Side-chain changes in a minibinder against a ComF family protein

The target is a ComF family protein from Clostridia.

Target sequence: MVFVNEAWNQTGDIVVYSNYHKYWLDRERKIKNPLFDVYSGKILDLKEGKMSAVQYFYQLLDPEIRRGVTICVVPSSNSEIKESGIGKLGEMLAGNGRKNKVYFLRRNKSIDKLATGGNRSMETHMKSISTVLDMDIDNDIVLLMDDVTTTGNSLYACKEILLQNGAREVEMFALGKAI

Starting binder, the first parent: MKVEVLYRDKNMKIKLIEEDDGTYEMVVTLRDKKGKEHEARLFYDKNGKPELLNAFEIMDDLKDLGFKNMKELKKFLLEVVDELKKELGLSAIR

Structure prediction before any mutation:
Amino acid sequence: MVFVNEAWNQTGDIVVYSNYHKYWLDRERKIKNPLFDVYSGKILDLKEGKMSAVQYFYQLLDPEIRRGVTICVVPSSNSEIKESGIGKLGEMLAGNGRKNKVYFLRRNKSIDKLATGGNRSMETHMKSISTVLDMDIDNDIVLLMDDVTTTGNSLYACKEILLQNGAREVEMFALGKAI
Amino acid sequence: MKVEVLYRDKNMKIKLIEEDDGTYEMVVTLRDKKGKEHEARLFYDKNGKPELLNAFEIMDDLKDLGFKNMKELKKFLLEVVDELKKELGLSAIR
């Protein structure tokens, strides 16, 4: 079990903390999204790697996640980003009585050269993700985290890779679902 | 730049591809009992952890190669990487 709240332990479903509302409805015409809220702003701060946002989400999530859980994050779609805001959050959570395998999943440029442009299907995601060879997740109970999800394809792809690598259980979590 | 094919035995060959930035791609070709070849593609730099680039593809090959699970394959590949580093003077240390 990953979560303290048993209602959050839903095999096969993505646990979403709240909705994410993008800042611009139309950036070129400077039309702002009236649904943009403080929570969405915190997610943007997290994406920029701001430690105040990392700390904010840590305080929200730490009581909800059981000790001994392995923390992994969905790698950035940009293979040049080595550390992400969600990764920093994952490292902080792992540092409190949990297992740190935050960067087990990597986005690799060599694989990206083979992907078809614009296709973000689950299969395309799986082909673009490498695993750290000397990091073992066999029999781990894993929390797999992402900052914002749309279709869920990144999370589903990463979960499948984790299960193929021997994870006992994988719970998928996103801070926000883009509406 | 490349360092050419290195045979380890009749069922395994290694192709090492050195990039201009000092990183490596290693293609480990394994022959199963039926003579079919399977590839594990690895990424490595001298200061970083090796990565398995094609886990998605080689996962379907585990049974044919005689591996019980991905953990066994990864352990085998780590031994190959460690032995190659010794032979070529490649080190994960800096």
């Amino acid at each position: 079990m990953v979560f303290v709240n048993e209602a959050w332990n839903q095999t096969g479903d993505i646990v979403v903390y709240s909705n994410y509302h993008k800042y611009w409805l139309d950036r070129e015409r400077k039309i702002k999204n009236p649904l943009f809220d403080v929570y969405s702003g915190k997610i943007l701060d997290l994406k920029e790697g701001k430690m105040s946002a990392v700390q904010y989400f840590y305080q929200l999530l730490d009581p909800e996640i059981r000790r001994g859980v392995t923390i992994c994050v969905v790698p950035s779609s940009n293979s040049e980003i080595k550390e992400s805001g969600i990764g920093k959050l994952g490292e902080m959570l792992a540092g409190n009585g949990r297992k740190n395998k935050v960067y087990f999943l990597r986005r690799n440029k060599s694989i990206d050269k083979l992907a078809t442009g614009g296709n973000r299907s689950m299969e395309t995601h799986m082909k673009s993700i490498s695993t750290v060879l000397d990091m073992d997740i066999d029999n781990d109970i894993v929390l797999l985290m992402d900052d914002v999800t749309t279709t869920g394809n990144s999370l589903y792809a990463c979960k499948e890779i984790l299960l193929q690598n021997g994870a006992r259980e994988v719970e998928m979590f996103a801070l926000g679902k883009a509406i | 730049m490349k360092v050419e094919v290195l045979y380890r035995d009749k069922n395994m060959k290694i192709k090492l591809i050195e990039e201009d930035d000092g990183t490596y791609e290693m293609v480990v070709t394994l022959r199963d009992k039926k003579g079919k070849e399977h590839e594990a593609r690895l990424f490595y730099d001298k200061n970083g952890k090796p990565e398995l680039l094609n886990a998605f593809e080689i996962m379907d090959d585990l049974k044919d190669l005689g591996f019980k699970n991905m953990k066994e394959l990864k352990k085998f590949l780590l031994e190959v990487v460690d032995e190659l580093k010794k032979e070529l003077g490649l080190s994960a240390i800096r």

All structures and binding effects described here are predicted by computation, not measured in a laboratory.

1. In the modelled complex, F43H/P50I/K74L binds far less favorably than the parent, and no reliable pose emerges. In the parent, F43 only grazes target N108, while P50 lies against target L133 and shares a backbone hydrogen bond with it. Binder K74 hydrogen-bonds to target N165 and the backbone of V132 and M135. A leucine side chain cannot make these bonds, which may contribute to the loss.

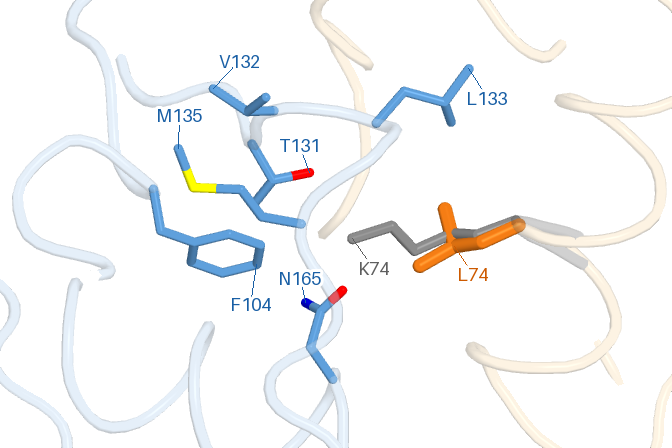
K74L near target V132, L133, M135 and N165, with the old side chain gray, the new one orange and target residues blue. Each close-up shows one of several predicted models, with close polar atoms joined by dashes; some don't hold up in repeat predictions, and the text doesn't count them.

2. The F56Q variant is predicted to bind more tightly than the parent. In the binder's first helix, phenylalanine rests against target M126 and K127. Glutamine keeps the M126 contact and trades the other for a hydrogen bond to target Q164, suggesting that this site rewards a polar tip on a chain that can still pack. This variant becomes the parent.

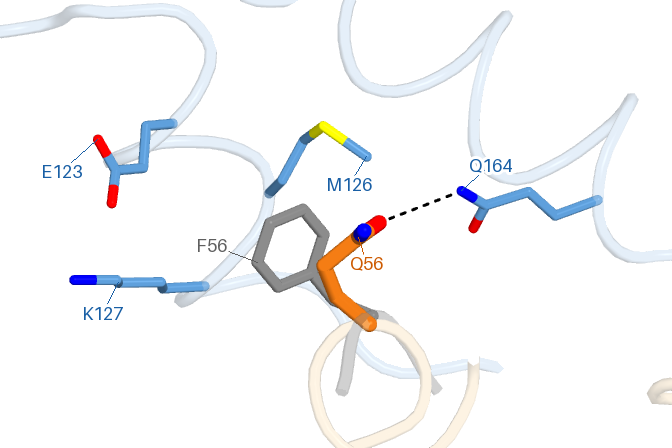
F56Q with target M126, K127 and Q164.

3. K49E/M59F/L77I makes predicted binding worse, and the pose shifts. Binder K49, in a loop, forms a salt bridge with target D134, whereas glutamate merely lies against target V132. The helical positions 59 and 77 keep their respective target partners, Q164 and L133. The broken charge pair is a plausible cause, though it is not tested alone.

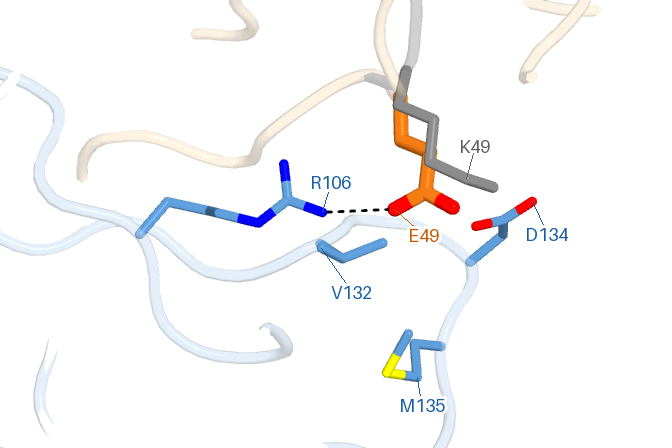
K49E with target R106, V132 and D134.

4. Introduced into the parent, D45Y/E51K/L52F produces a large computed loss in binding and leaves the pose uncertain. Binder D45 scarcely reaches target R106, but E51, on the fifth strand, forms a salt bridge with it and hydrogen-bonds to target S130. Lysine could turn that attraction into repulsion, and a ring at binder position 52 might disturb its backbone pairing with target T131.

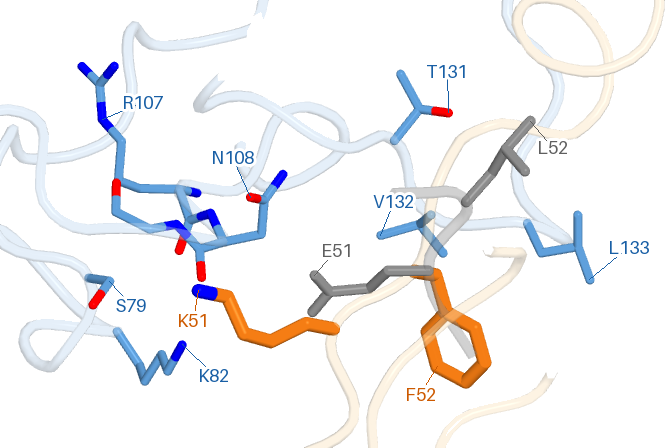
E51K and L52F laid onto the parent's pose, near target N108, T131, V132 and L133.

5. Modelled with the target, L52R/D60K/M70Q binds far more favorably than the parent. Binder L52 offers only a backbone bond to target T131. Arginine lies along target R106, T131 and V132 and hydrogen-bonds to N108 and S130, apparently using both its long stem and its polar head. Binder Q70 retains methionine's packing on target N165 and adds a bond to its backbone, while K60 just brushes target Q164.

The pose also shifts. Binder E51 and L53 now pair through their backbones with target L133 and T131, F43 settles against target S130, and L42 and P50 draw away from target L133. All three changes carry forward into the new parent.

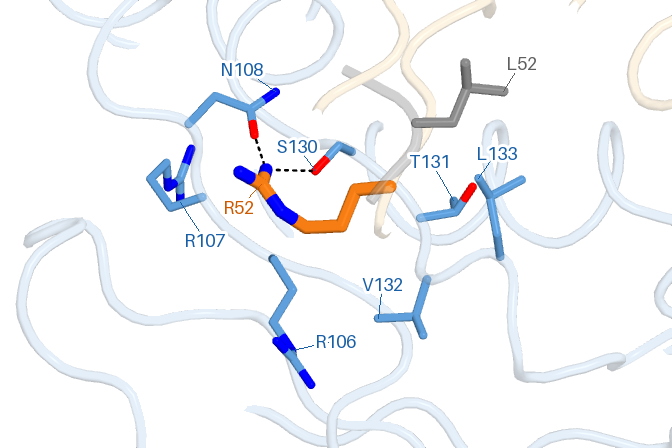
L52R with target R106, N108, S130, T131 and V132.

6. The R52L variant is expected to bind much less tightly than the parent, and its placement is unreliable. Leucine is shorter than arginine and cannot hydrogen-bond through its side chain to target N108 or S130. This single reversal shows that the parent's predicted binding depends heavily on R52, even though earlier designs find a pose with leucine.

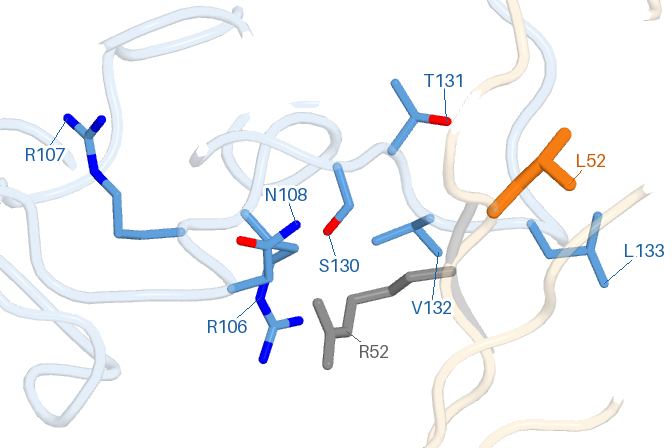
R52L with target R106, N108, S130 and T131.

7. E25G/R52V makes modelled binding much worse, again without a dependable pose. Binder E25, on the third strand, has no lasting target contact, although glycine could loosen the fold. Valine suits strands, but it lacks arginine's reach and its bonds to target N108 and S130, so the result agrees with that for leucine.

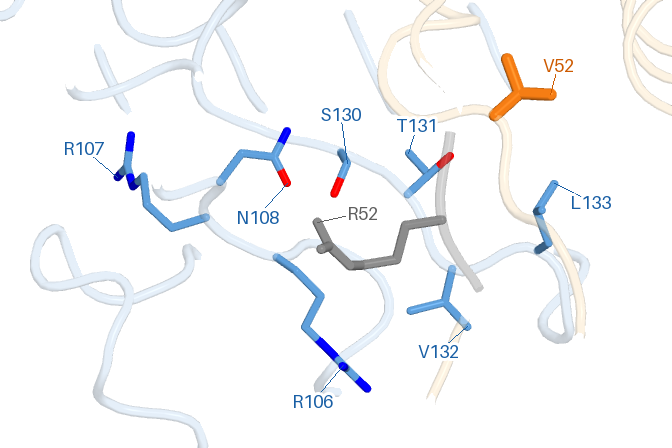
R52V laid onto the parent's pose, near target R106, N108, S130 and T131.

8. E51F/L53N/K71N produces a large predicted loss in binding, and the complex cannot be placed with confidence. In the parent, E51 and L53 pair with the target backbone, L53 packs against target L133, and K71 bridges to target D136 and D138. Asparagine offers neither leucine's nonpolar surface nor lysine's charge, and either deficit could matter.

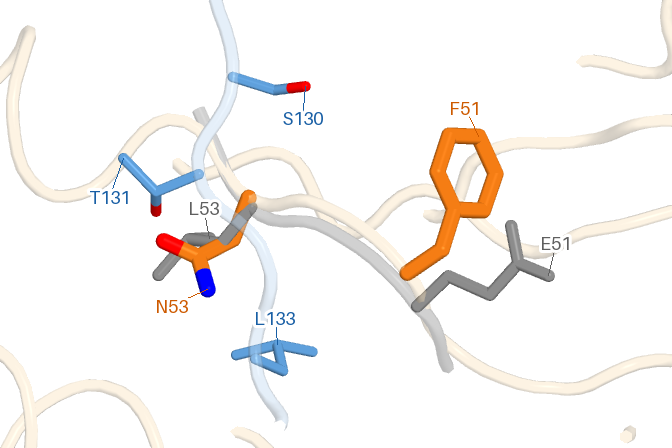
L53N and E51F laid onto the parent's pose, near target S130, T131 and L133.

9. In the computed complex, F43Y/Q56I/L78F binds far less favorably than the parent. Binder Y43 adds a hydrogen bond to target N108, and F78 meets target L133 more fully than leucine does. Binder I56 still packs against target M126 and I161 but lacks glutamine's bond to the I129 backbone and its contacts with Q164. The losses at position 56 may outweigh the additions.

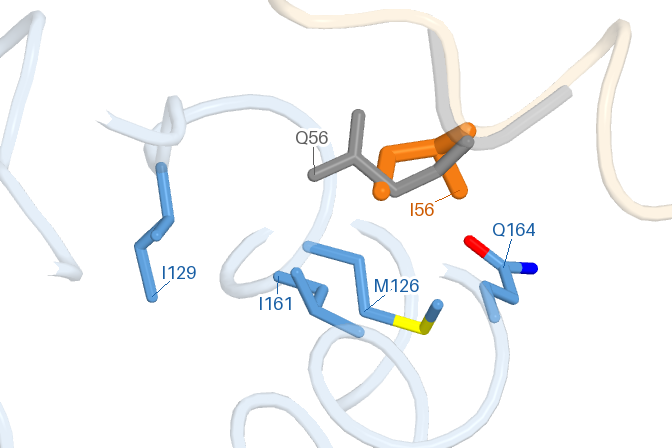
Q56I with target M126, I129, I161 and Q164.

10. The Q70Y variant is predicted to bind less tightly than the parent. Tyrosine still packs against and hydrogen-bonds to target N165, but the bond to that residue's backbone disappears. Along the same helix, binder K71 loses target D136, and K74 gives up its bond to target N165 while gaining contact with L133. The bulky ring seems to unsettle its neighbors.

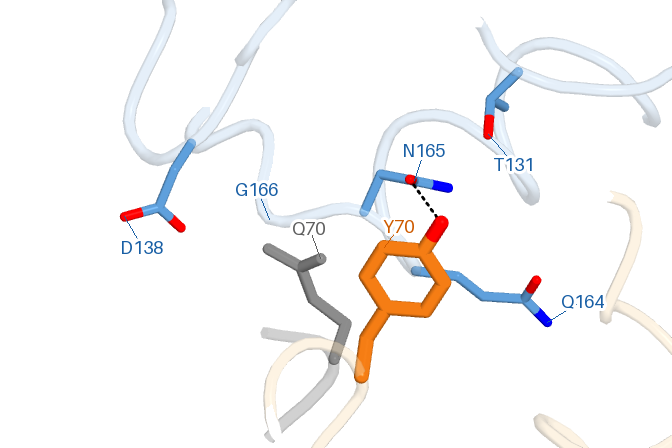
Q70Y with target D138, Q164, N165 and G166.

11. K49G/Q56H/K60F worsens predicted binding. Histidine preserves glutamine's hydrogen bonds and most of its packing, and binder F60 gains contacts with target M126 and E160, as does P50 with target L133. Glycine, however, removes the salt bridge to target D134, and binder K71 loses its bridge to target D136. Added packing apparently fails to replace the charge pairs.

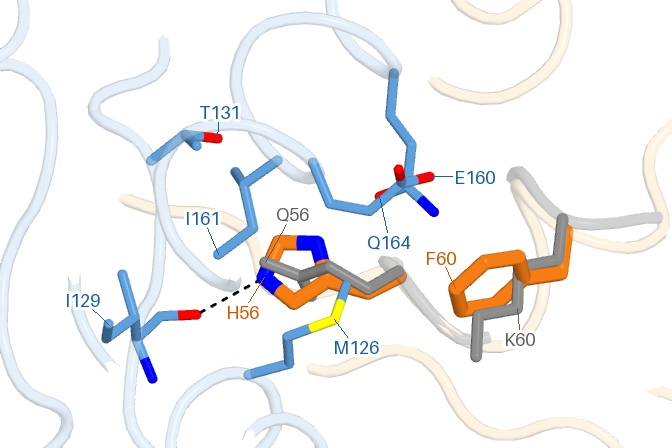
Q56H and K60F with target M126, I129, E160, I161 and Q164.

12. Introduced into the parent, L53Q/Q56M produces a large modelled loss in binding. Binder Q53 keeps leucine's backbone bonds to target T131 and its contact with L133. Binder M56 packs against target M126, E160, I161 and Q164, but the hydrogen bonds to I129 and Q164 vanish. Either those missing bonds or a polar amide beside the nonpolar target L133 could be responsible.

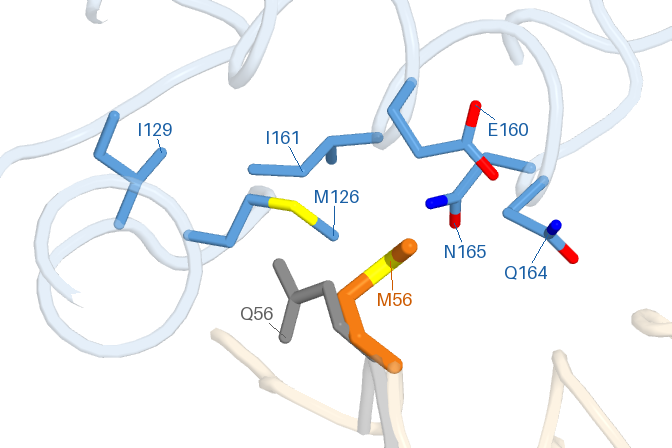
Q56M with target M126, I129, E160, I161 and Q164.

13. In the model, N54T/Q56L binds far less favorably than the parent. Binder N54, on the fifth strand, hydrogen-bonds to the backbone of target K127 and I129, which the shorter threonine only skims. Binder L56 touches target K127 alone and makes none of glutamine's bonds. Binder L53 also loses target L133, and Q70 its bond to the target N165 backbone, suggesting that the disturbance spreads.

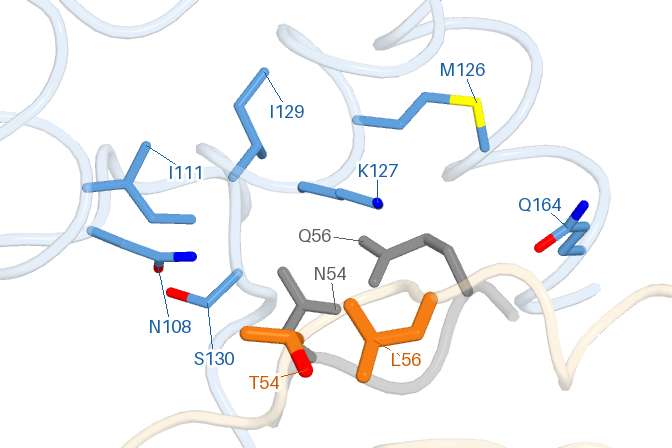
N54T and Q56L with target M126, K127, I129, S130 and Q164.

14. The L53F/Q56R/K71D variant is expected to bind much less tightly than the parent and has no trustworthy pose. Aspartate puts a negative charge where lysine pairs with target D136 and D138. The larger side chains at binder positions 53 and 56 might also crowd target L133 and the site around M126 and I161, but these effects cannot be separated.

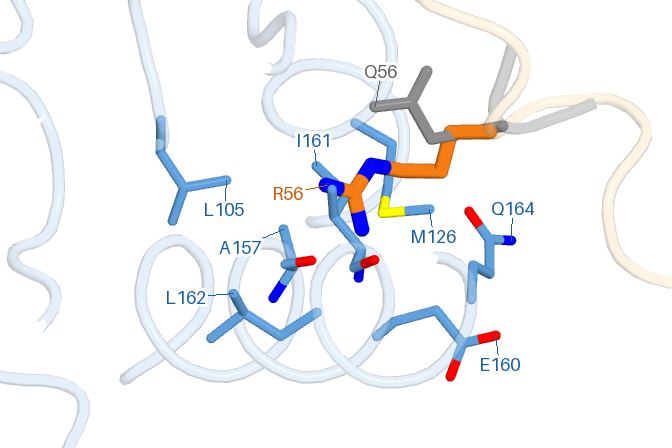
Q56R laid onto the parent's pose, near target M126, E160, I161 and Q164.

15. L42V/N54K/K60M makes computed binding worse. Binder position 42 loses a faint contact with target L133, and position 60 remains marginal beside target Q164. Binder K54 lies against target K127 and S130 without asparagine's bonds to the K127 and I129 backbone. Although binder Q56 gains a bond to the target M126 backbone, the result suggests that position 54 suits a short amide.

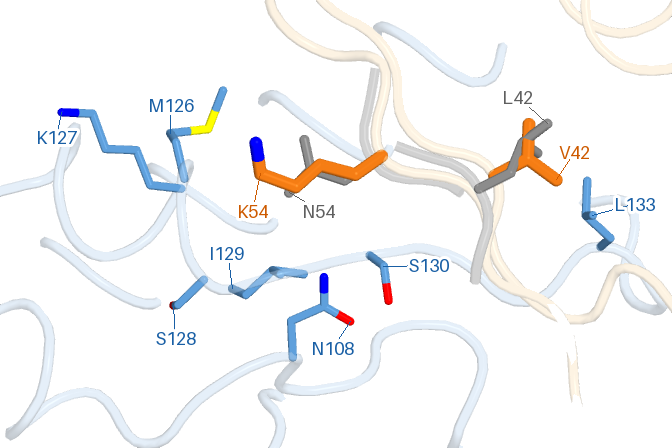
N54K and L42V with target K127, I129, S130 and L133.

16. L16R/I17V produces a predicted gain in binding. Both positions lie on the binder's second strand, and neither has a persistent target contact before or after. The contacts therefore do not explain the gain, which may arise indirectly through the binder's fold. This variant becomes the parent.

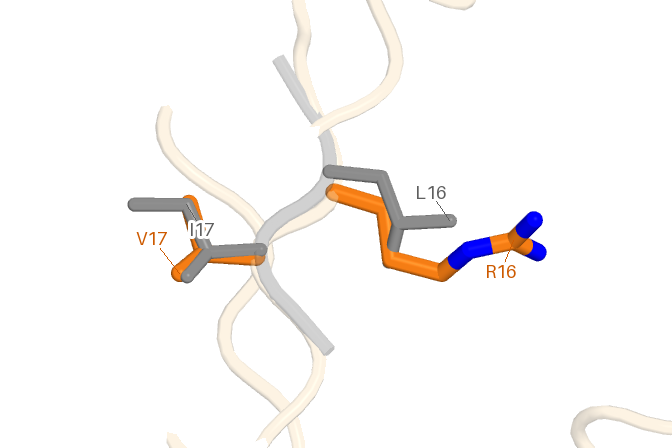
L16R and I17V, with no target residue near enough to be drawn.

17. In the modelled complex, E51I/K60N binds less favorably than the parent. Isoleucine retains glutamate's backbone pairing with target L133. Binder N60 forms a hydrogen bond to target Q164, which lysine hardly reaches, but the backbone of binder Q56 loses its bond to that same residue. The new bond may simply displace a more useful one.

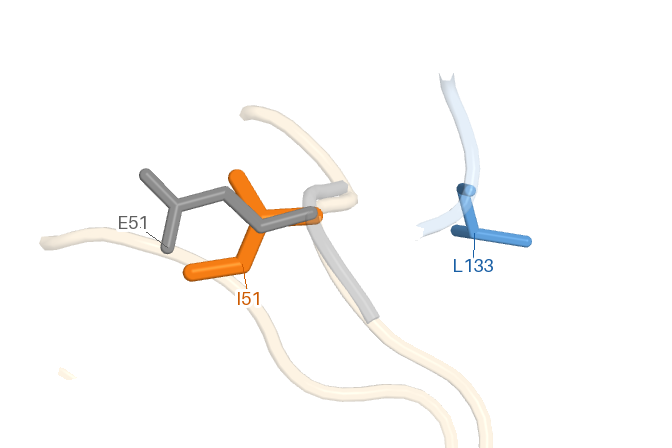
E51I with target L133.

18. The E51K/Q70L variant is predicted to bind less tightly than the parent. Binder K51 keeps the backbone pairing with target L133, while L70 packs against target N165 without glutamine's bond to its backbone. The binder also loses the K49 bridge to target D134, the K71 bridge to target D136 and the Q56 backbone bond to target Q164. As with tyrosine, replacing Q70 coincides with wider losses, though E51K may share the responsibility.

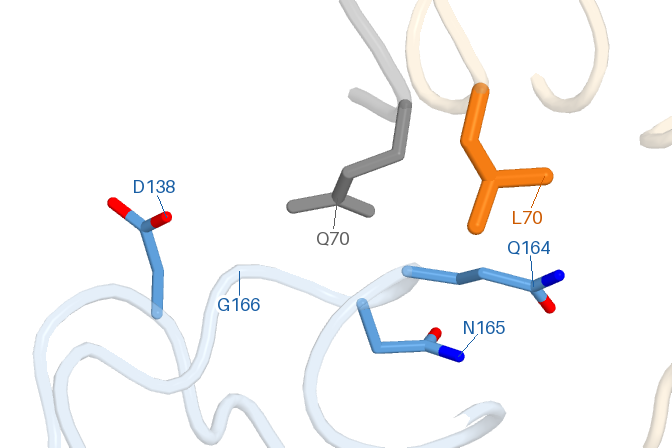
Q70L with target D138, Q164, N165 and G166.

The best design overall is variant 16, which carries L16R/I17V/L52R/F56Q/D60K/M70Q. It is predicted to bind far better than the starting binder, and its interface is modelled with confidence.

Final sequence: MKVEVLYRDKNMKIKRVEEDDGTYEMVVTLRDKKGKEHEARLFYDKNGKPERLNAQEIMKDLKDLGFKNQKELKKFLLEVVDELKKELGLSAIR

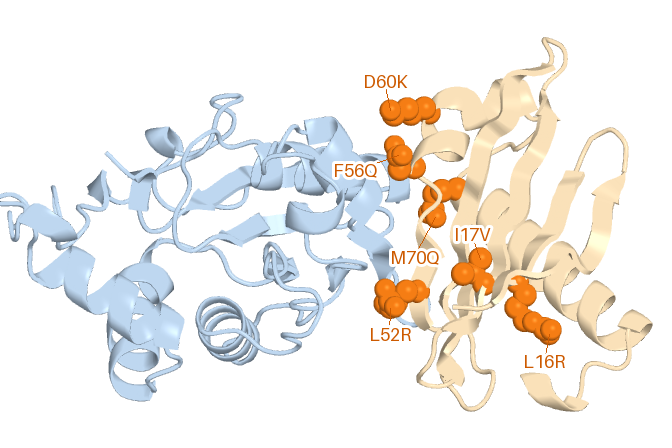
The whole final complex, with the target pale blue, the binder pale orange and the side chains that differ from the start as orange spheres.

The predictions favor a binder whose strand pairs with the target backbone, through positions 51 and 53 to target L133 and T131, with leucine at 53 resting against L133. The clearest side-chain requirement is arginine at 52, long enough to lie along target R106, T131 and V132 and able to hydrogen-bond to N108 and S130. Binder F43 packs against those last two residues.

Around this strand, the models favor amides: binder N54 for the target backbone at M126, K127 and I129, Q56 beside target M126 and Q164, and Q70 for the backbone of target N165. Binder M59 adds packing against target Q164 and N165. Lysines suit the target's acidic loop, with binder K49 facing D134 and K71 facing D136 and D138, while K74 bonds to target N165.

The predictions disfavor short nonpolar residues at binder position 52, nonpolar replacements for Q56, tyrosine or leucine at 70, and loss of positive charge at 49 or 71, although much of this evidence comes from combined changes. In these models, extra packing seldom repays a lost hydrogen bond or salt bridge.